A minibinder against rubrerythrin, one round at a time

The surface our binder covers is a stretch of helices on rubrerythrin from Rhodocyclales. Its middle is largely hydrophobic, with phenylalanines, a valine and small alanines, and its rim carries charged and polar side chains and a tryptophan. The binder is a helical protein of 68 residues. None of its versions has been made or tested, so the structures and outcomes are all computed.

Here is the target: MNEIQLFLSHAIQLEREAAERYQELHAAMTEAGHGEASAFFGTMAVFAHKHLDEAVAMGGSHALPELDPNAFRWFGGVSPEAPDLESLSSMVDLQTALLMALQGEHRSHVFYRQVSELSQDPEVRRVAGEFAAEEAEHVAALQQWLARTPVKA

And here is the starting binder: MSKVYTKEEQAKIRKEMLKELKKVKKNHTDKKEMQKEFFKVLKKYYPDVNLDEELFEMLFDLFRIFFR

Predicted complex (target, then binder):
């Protein structure tokens, strides 16, 4: 498997996980009655699905293999992911949901940034760099929302 | 959207919203016009939600990045 195929296989899996994460957070915020958060996560699920479609389209001519779970350890095997969303309950509050989203976005950002810095393939470096910059904007947006909590002591 | 939809219904809604957002990006180059159309799409899919201006602007900035 060449370097672009390896990158696209990881990117597809990361974006699939992001879309699923946002959809589950959307559902949890809807059930909890957090309308703004529900709309935000629902919209982010659409954005992640767009990113997934892009990764799939880039990989469509490469006959990409299925990755095993250990393939996500390409850069050290560390996952900042919280436990799988199967443990997510309808009682998750807004702050916890935002932190879970932030953790996932940070993981994706680190992956893309490391690929953009370490890859020997110029095409992989360029695409990973673009994806890293996009993920940094996701991180910044979630941090802004977390910081806007209005309560002061 | 105050009602809970099944996972299959949510997936269909997500795909339809994606198609509409792609059209907004494709059909508009002016930022102000694109923002107005983006707002219309959000109100179509989340009619009962009042996003404050800061959250709306955040989502619009992300939309422009995702659909570049």
């Amino acid at each position: 498997m060449n370097e672009i195929q390896l990158f696209l296989s990881h990117a597809i899996q990361l974006e699939r996980e992001a879309a699923e994460r946002y959809q589950e957070l959307h559902a949890a915020m809807t059930e909890a009655g957090h309308g703004e958060a529900s709309a935000f996560f629902g919209t982010m699920a659409v954005f992640a699905h767009k990113h997934l479609d892009e990764a799939v389209a880039m990989g469509g001519s490469h006959a990409l293999p299925e990755l095993d779970p250990n393939a996500f350890r390409w850069f050290g095997g560390v996952s900042p992911e919280a436990p799988d969303l199967e443990s997510l309950s309808s009682m998750v509050d807004l702050q916890t949901a935002l932190l879970m989203a932030l953790q996932g976005e940070h993981r994706s950002h680190v992956f893309y940034r490391q690929v953009s810095e370490l890859s020997q393939d110029p095409e992989v470096r360029r695409v990973a760099g673009e994806f890293a910059a996009e993920e940094a904007e996701h991180v910044a947006a979630l941090q802004q929302w977390l910081a806007r909590t209005p309560v002061k002591a | 959207m105050s009602k809970v939809y099944t996972k299959e219904e949510q997936a269909k809604i997500r795909k339809e919203m994606l198609k509409e957002l792609k059209k907004v990006k494709k059909n508009h180059t002016d930022k102000k016009e694109m923002q107005k159309e983006f707002f219309k799409v959000l109100k179509k899919y989340y009619p009962d939600v009042n996003l404050d201006e800061e959250l709306f602007e955040m989502l619009f900035d992300l939309f422009r990045i995702f659909f570049r």

The binder's first helix lies along the target's Gln23, Val46 and Lys50. A loop crosses the target's Ala39, and the third helix runs past its Trp145, Phe40 and Phe47. Every change is made to the binder, and each round is compared with the working design, meaning the best one so far.

We begin with Tyr46His, which is predicted to be very harmful. The tyrosine sits in the loop and rests against the target's Ala39 and Gly42. With histidine, the binder has no reliable placement on the target. Alanine and glycine offer a flat, mostly nonpolar patch, which a smaller, more polar ring may cover poorly.

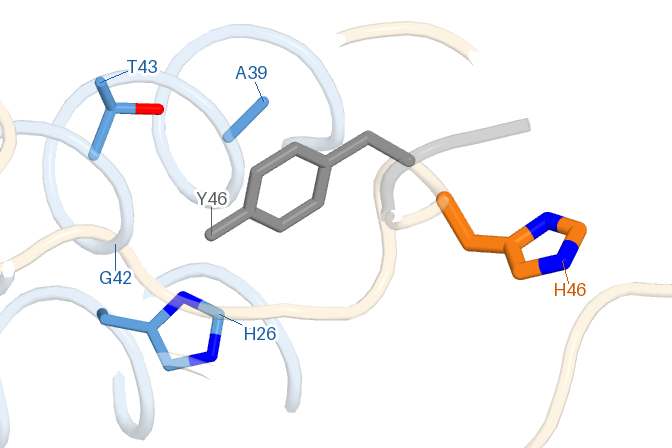
Tyr46His is laid onto the earlier pose near the target's His26, Ala39, Gly42 and Thr43, with the old side chain gray, the new one orange and the target's residues blue. Throughout, dashed lines are the polar contacts of just the one model drawn; the text follows the consensus of the predictions, so the two can differ.

Round two is Leu21Trp + Leu42Ser, and the prediction is strongly harmful. Leu21, in the binder's first helix, only grazes the target's Val46 and Phe47, while Leu42, in its second, grazes the target's Thr43. The variant has no convincing pose. These leucines may support the binder's own fold, but we cannot tell which change does the damage.

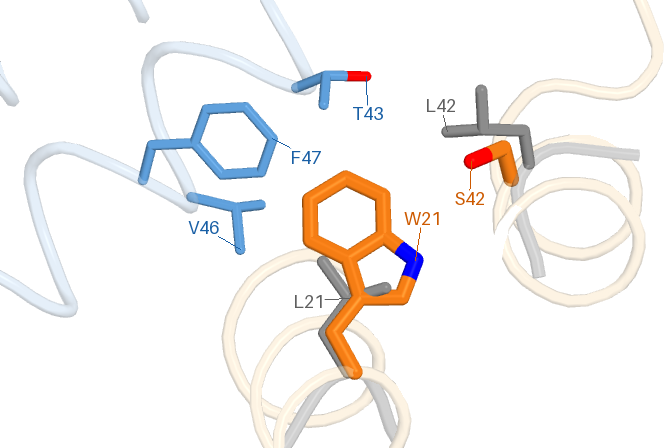
Leu21Trp + Leu42Ser is overlaid on the earlier pose beside the target's Thr43, Val46 and Phe47.

Next, Lys22Tyr + Tyr46His is predicted to do serious harm. The first-helix lysine lies against the target's Lys50, and the loop tyrosine covers the target's Ala39 and Gly42. Afterwards, no dependable complex emerges. The histidine is damaging by itself, so we learn little about Tyr22, except that it brings no rescue.

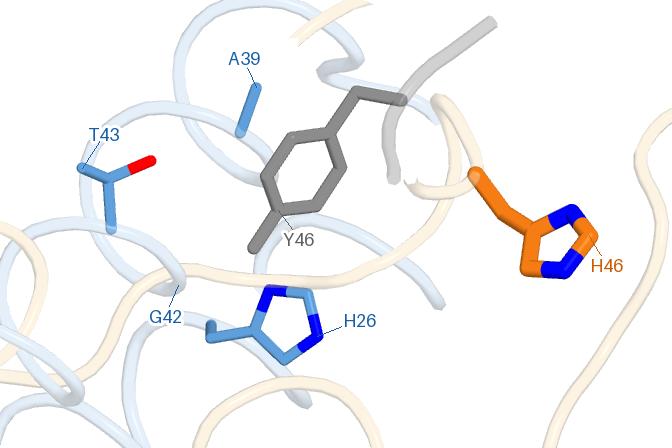
Tyr46His is set onto the earlier pose among the target's His26, Ala39, Gly42 and Thr43.

Ile65Val, in round four, is predicted to be helpful. Near the end of the third helix, isoleucine touches the target's Glu134 and Glu137. Valine, one carbon smaller, meets Glu137, His138 and Ala141, which suggests that the helix settles differently. Elsewhere, the binder's Tyr46 gains contact with the target's His26 and a hydrogen bond to its Gly42 backbone, and the binder's Leu55 reaches the target's Leu94. The gain comes even though the binder's Asp52 and Glu54 lose their salt bridges to the target's Arg148. Val65 enters the working design.

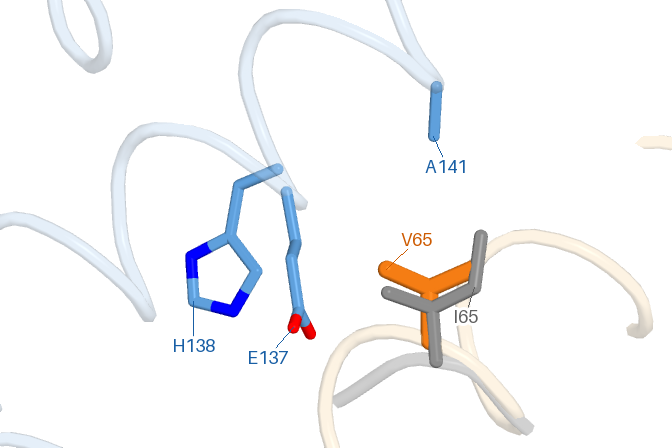
Ile65Val is shown by the target's Glu137, His138 and Ala141, with the old binder laid onto the new pose.

With Tyr46Leu, the prediction is harmless, with no real gain or loss. In the working design, the tyrosine touches the target's His26, Ala39 and Gly42 and hydrogen bonds to the backbone of Gly42 and Thr43. Leucine keeps only Ala39. Taken with the histidine result, this suggests that nonpolar cover matters more here than hydrogen bonds. A tie does not replace the working design, so tyrosine stays.

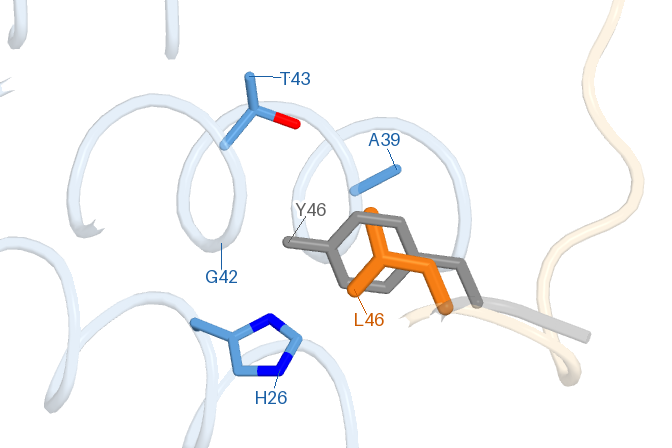
Tyr46Leu appears with the target's His26, Ala39, Gly42 and Thr43.

Round six, Arg68Lys, is predicted to make no appreciable difference. The arginine at the binder's tip forms a salt bridge with the target's Glu137. Lysine preserves that bridge and also lies against the glutamate, so either positive side chain seems to serve. We keep arginine.

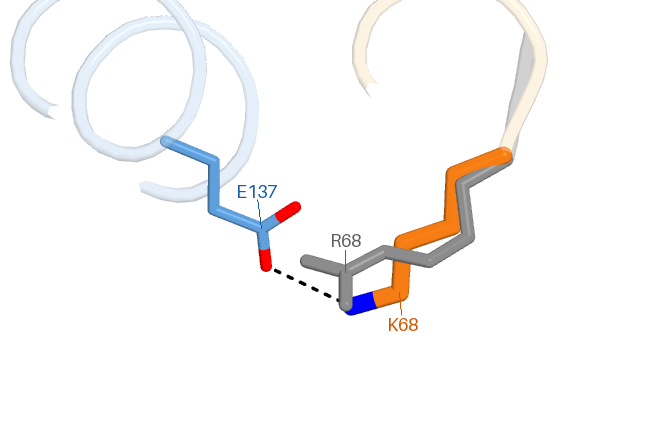
Arg68Lys is drawn beside the target's Glu137.

For Met58Tyr, the predicted effect is severely harmful. This third-helix methionine fits among the target's Phe40, Leu94, Leu98 and Trp145, and with tyrosine the binder cannot be placed with confidence. A flexible chain can follow the shape of such a hydrophobic hollow, whereas a rigid ring with a polar tip probably cannot.

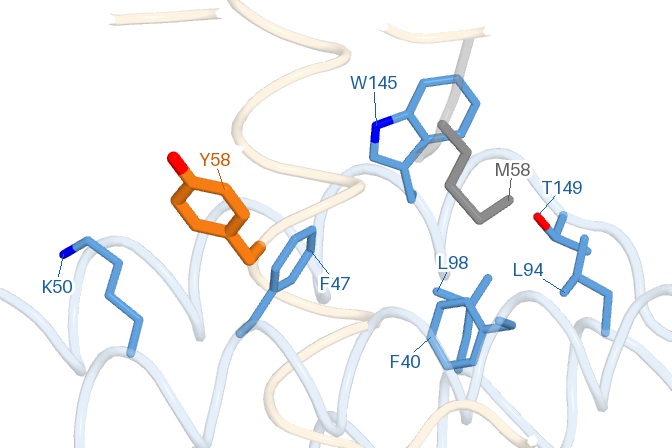
Met58Tyr is overlaid on the earlier pose, with target residues including Phe40, Leu94, Leu98 and Trp145.

Round eight brings Leu18Ser + Glu57Phe, a pair predicted to be highly harmful. The first-helix leucine lies across the target's Val46, His49 and Lys50, and the third-helix glutamate leans on the target's Trp145. The variant finds no trustworthy pose. Serine gives up nonpolar surface, and phenylalanine replaces a charge with bulk, so either could be responsible.

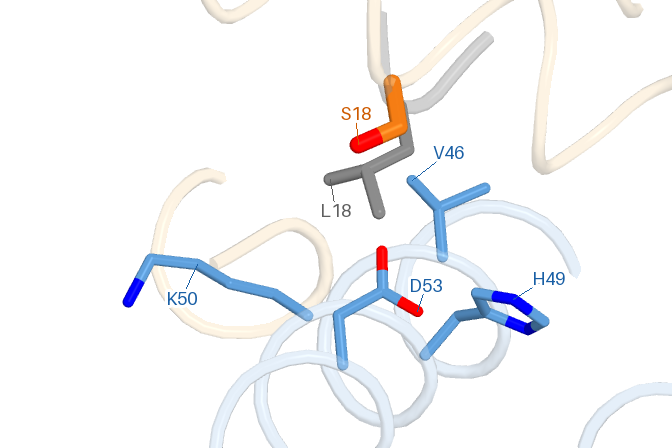
Leu18Ser is laid onto the earlier pose near the target's Val46, His49, Lys50 and Asp53.

Phe63Tyr comes out as harmless in the prediction, about level with the working design. Both rings, projecting from the third helix, meet the target's Phe47. The added hydroxyl apparently has room but earns nothing, and phenylalanine stays.

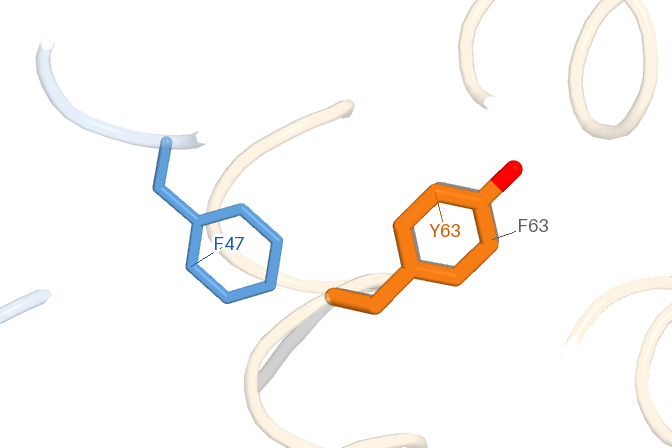
Phe63Tyr is shown against the target's Phe47.

In round ten, Glu57Tyr is predicted to be very harmful. Glutamate lies against the target's Trp145, and we might imagine an aromatic ring stacking there, yet the modelled complex becomes unreliable. The old contact does not explain why. Added bulk or lost charge could be the cause.

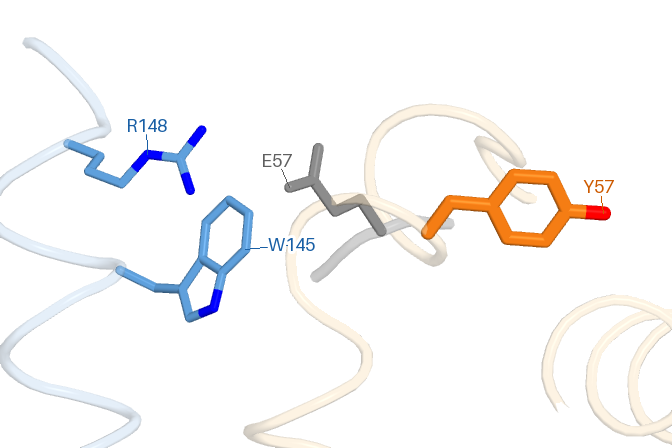
Glu57Tyr is placed on the earlier pose beside the target's Trp145 and Arg148.

Then comes Leu18Ile + Glu57Met, with a strongly harmful prediction. The original residues touch the target's Val46, His49 and Lys50 at one end and its Trp145 at the other, and the variant has no settled placement. Isoleucine remains hydrophobic but branches close to the backbone, while methionine removes a charge. Neither is tested alone, so the blame stays unassigned.

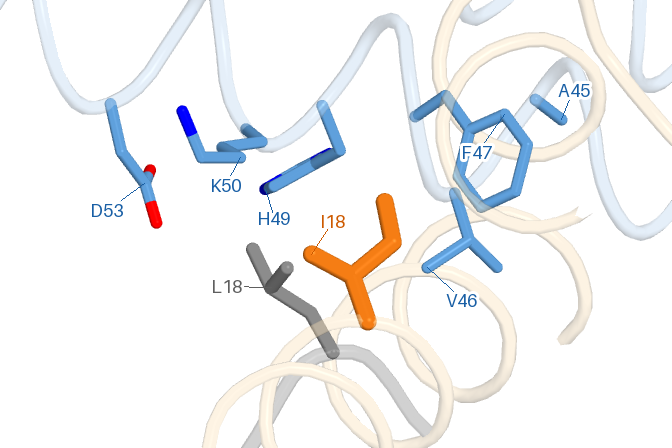
Leu18Ile is overlaid on the earlier pose, with target residues including Val46, His49 and Lys50.

Round twelve, Tyr46Pro + Leu62Ala, is expected to do great harm. The loop tyrosine covers the patch around the target's Ala39, and the third-helix leucine meets the target's Ala141 and Leu142. No credible pose remains. Both replacements shrink the nonpolar surface, and proline also constrains the backbone, but this round cannot separate those effects.

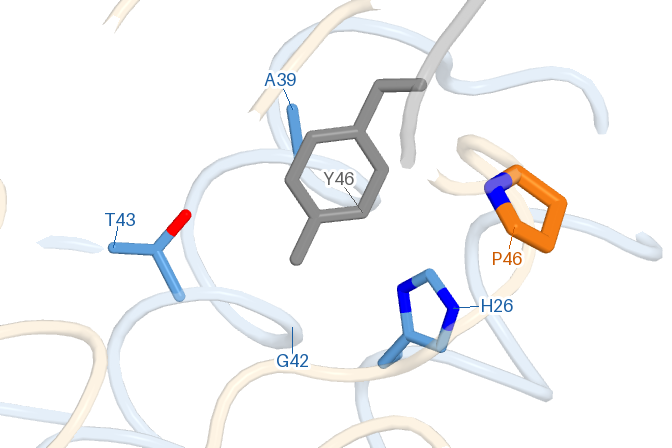
Tyr46Pro is set onto the earlier pose near the target's His26, Ala39, Gly42 and Thr43.

The prediction for Glu54His is helpful. Early in the third helix, the glutamate only brushes the target's Trp145. Histidine lies against Trp145, Arg148 and Thr149 and hydrogen bonds to Thr149. A flat ring with polar nitrogens plausibly suits this mixed rim. The binder's Tyr46 loses its contact with the target's His26 and its bond to the target's Gly42, yet the design still improves. We carry His54 forward.

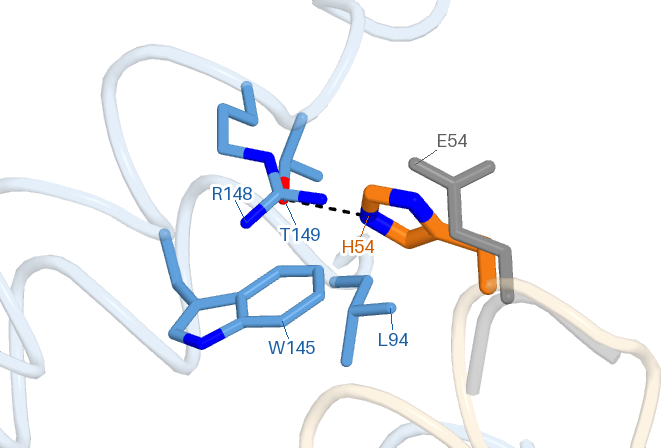
Glu54His appears with the target's Leu94, Trp145, Arg148 and Thr149.

Round fourteen tries Phe67Met, and it is predicted to be very harmful. At the end of the third helix, both side chains touch the target's Phe47 and Lys50, so the local contacts do not explain the drop. Farther away, the binder's Arg14 loses its hydrogen bond and contact with the target's His49, although the binder's loop gains contacts with the target's Glu36. The whole binder may be shifting.

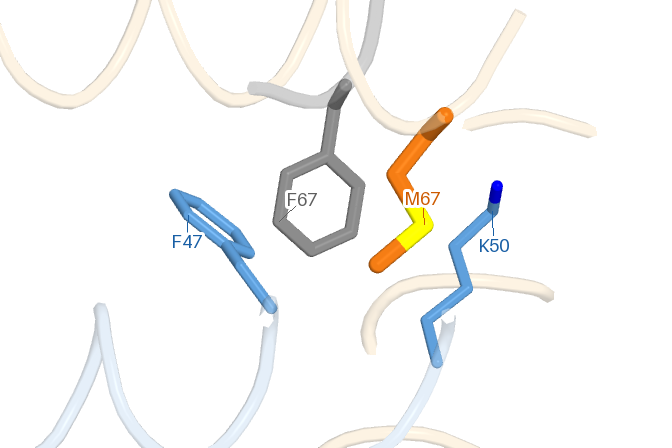
Phe67Met is drawn next to the target's Phe47 and Lys50.

Arg14Ile + Phe67Met is predicted to be helpful. The first-helix arginine hydrogen bonds to the target's Gln23 and His49 and touches Ala45, Val46 and His49. Isoleucine gives up the bonds but rests against all of those residues. Met67 keeps the contacts with the target's Phe47 and Lys50, and the binder's Phe66 gains a backbone hydrogen bond to the target's His51.

Since Met67 alone does badly, Ile14 is what turns the result around, perhaps because a compact hydrophobic side chain sits better over alanine and valine. We do not know how Ile14 would fare with Phe67. Both changes join the working design.

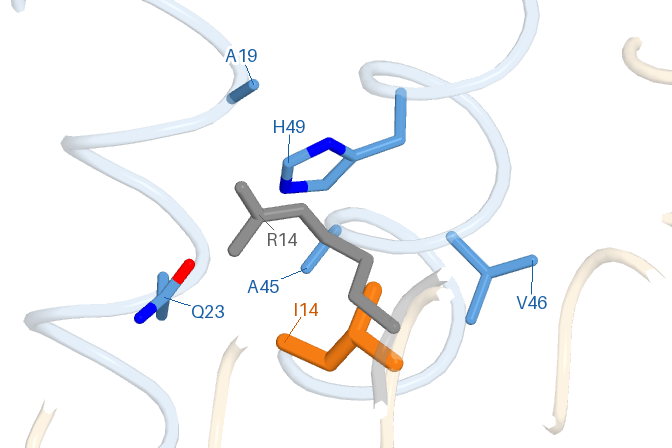
Arg14Ile is shown among the target's Ala19, Gln23, Ala45, Val46 and His49.

In round sixteen, Glu57Asp is predicted to be harmless. The shorter acid still touches the target's Trp145. Every variant that removes this charge fares badly, so an acid may be preferred, though only tyrosine is tested without a second change. Glutamate stays.

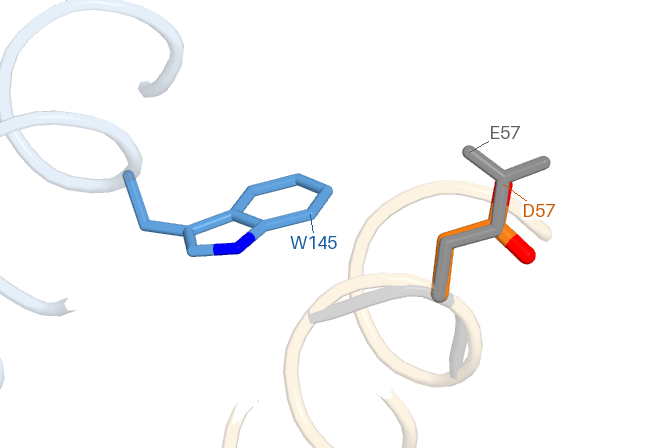
Glu57Asp is drawn beside the target's Trp145.

Leu62Ala, now on its own, is predicted to be severely harmful. Leucine fills the space among the target's Phe40, Ala141 and Leu142. Alanine loses those neighbors and touches Phe47 instead, probably leaving a gap in the hydrophobic center. This change could account for round twelve, which leaves the effect of proline there unknown.

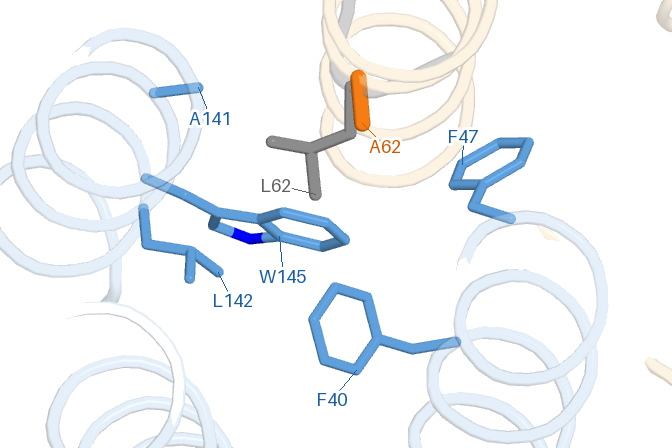
Leu62Ala appears with the target's Phe40, Phe47, Ala141, Leu142 and Trp145.

For Asn50Lys, the predicted effect is neutral. The loop asparagine hardly reaches the target's Glu36, and lysine makes no lasting contact with the target, despite the opposite charge nearby. The binder's Tyr46 trades the target's His26 for Gly42 and Thr43, with no net benefit. We keep asparagine.

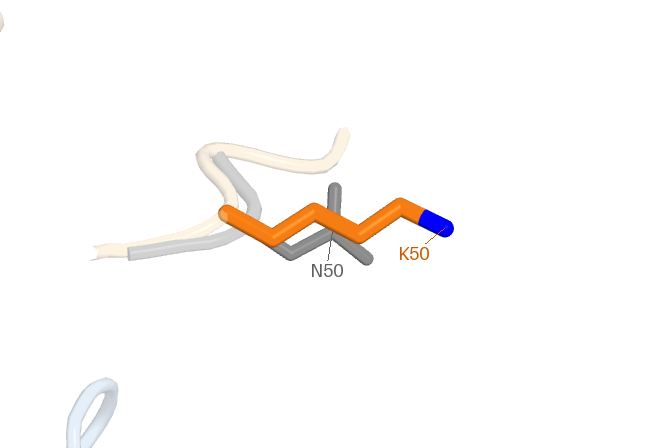
Asn50Lys is shown with no target residue close enough to be drawn.

Round nineteen, Met17Phe, is harmless by the prediction. Either side chain on the first helix touches the target's Val46, so the ring finds no new partner. The binder's Tyr46 again swaps neighbors without shifting the outcome, and methionine stays.

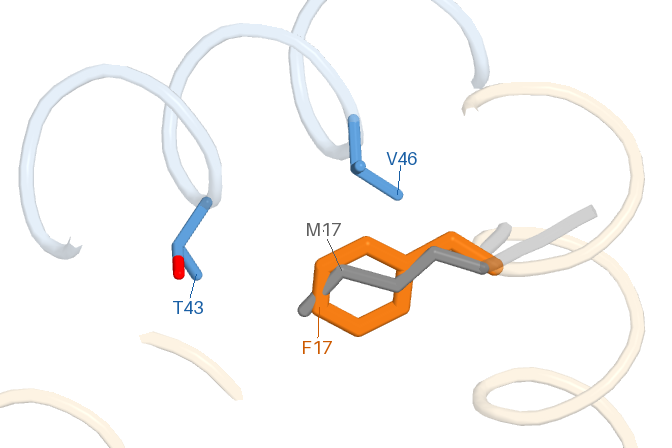
Met17Phe is drawn near the target's Thr43 and Val46.

The best design overall is therefore the one from round fifteen. It carries Arg14Ile + Glu54His + Ile65Val + Phe67Met, has a confidently modelled interface, and is predicted to be far better than the start.

Its sequence is: MSKVYTKEEQAKIIKEMLKELKKVKKNHTDKKEMQKEFFKVLKKYYPDVNLDEHLFEMLFDLFRVFMR

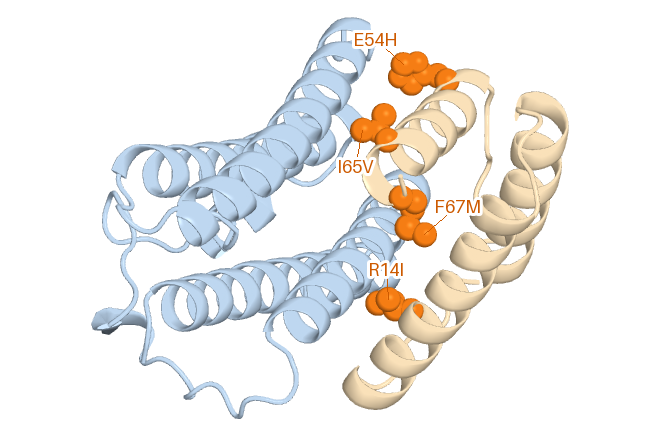
The whole final complex has the target in pale blue, the binder in pale orange and the side chains that differ from the start as orange spheres.

So what does this target want? The predictions favor a well-fitted hydrophobic center. The binder's flexible Met58 goes among the target's Phe40, Leu94 and Leu98, its full-sized Leu62 against the target's Leu142, and its small Val65 by the target's Ala141. The binder's Phe66, never varied, spans the target's Met44, Phe47 and His138. On the first helix, the favored arrangement puts Ile14, Met17 and Leu18 over the target's Val46, with Ile14 tested only alongside Met67.

Around the edges, the predictions favor histidine at binder position 54, facing the target's Trp145 and Thr149. They accept tyrosine or leucine at binder position 46, either acid at 57, phenylalanine or tyrosine at 63, and either positive side chain at 68, opposite the target's Glu137. They argue against histidine at binder position 46, tyrosine at 57 or 58, alanine at 62, and methionine at 67 while Arg14 remains.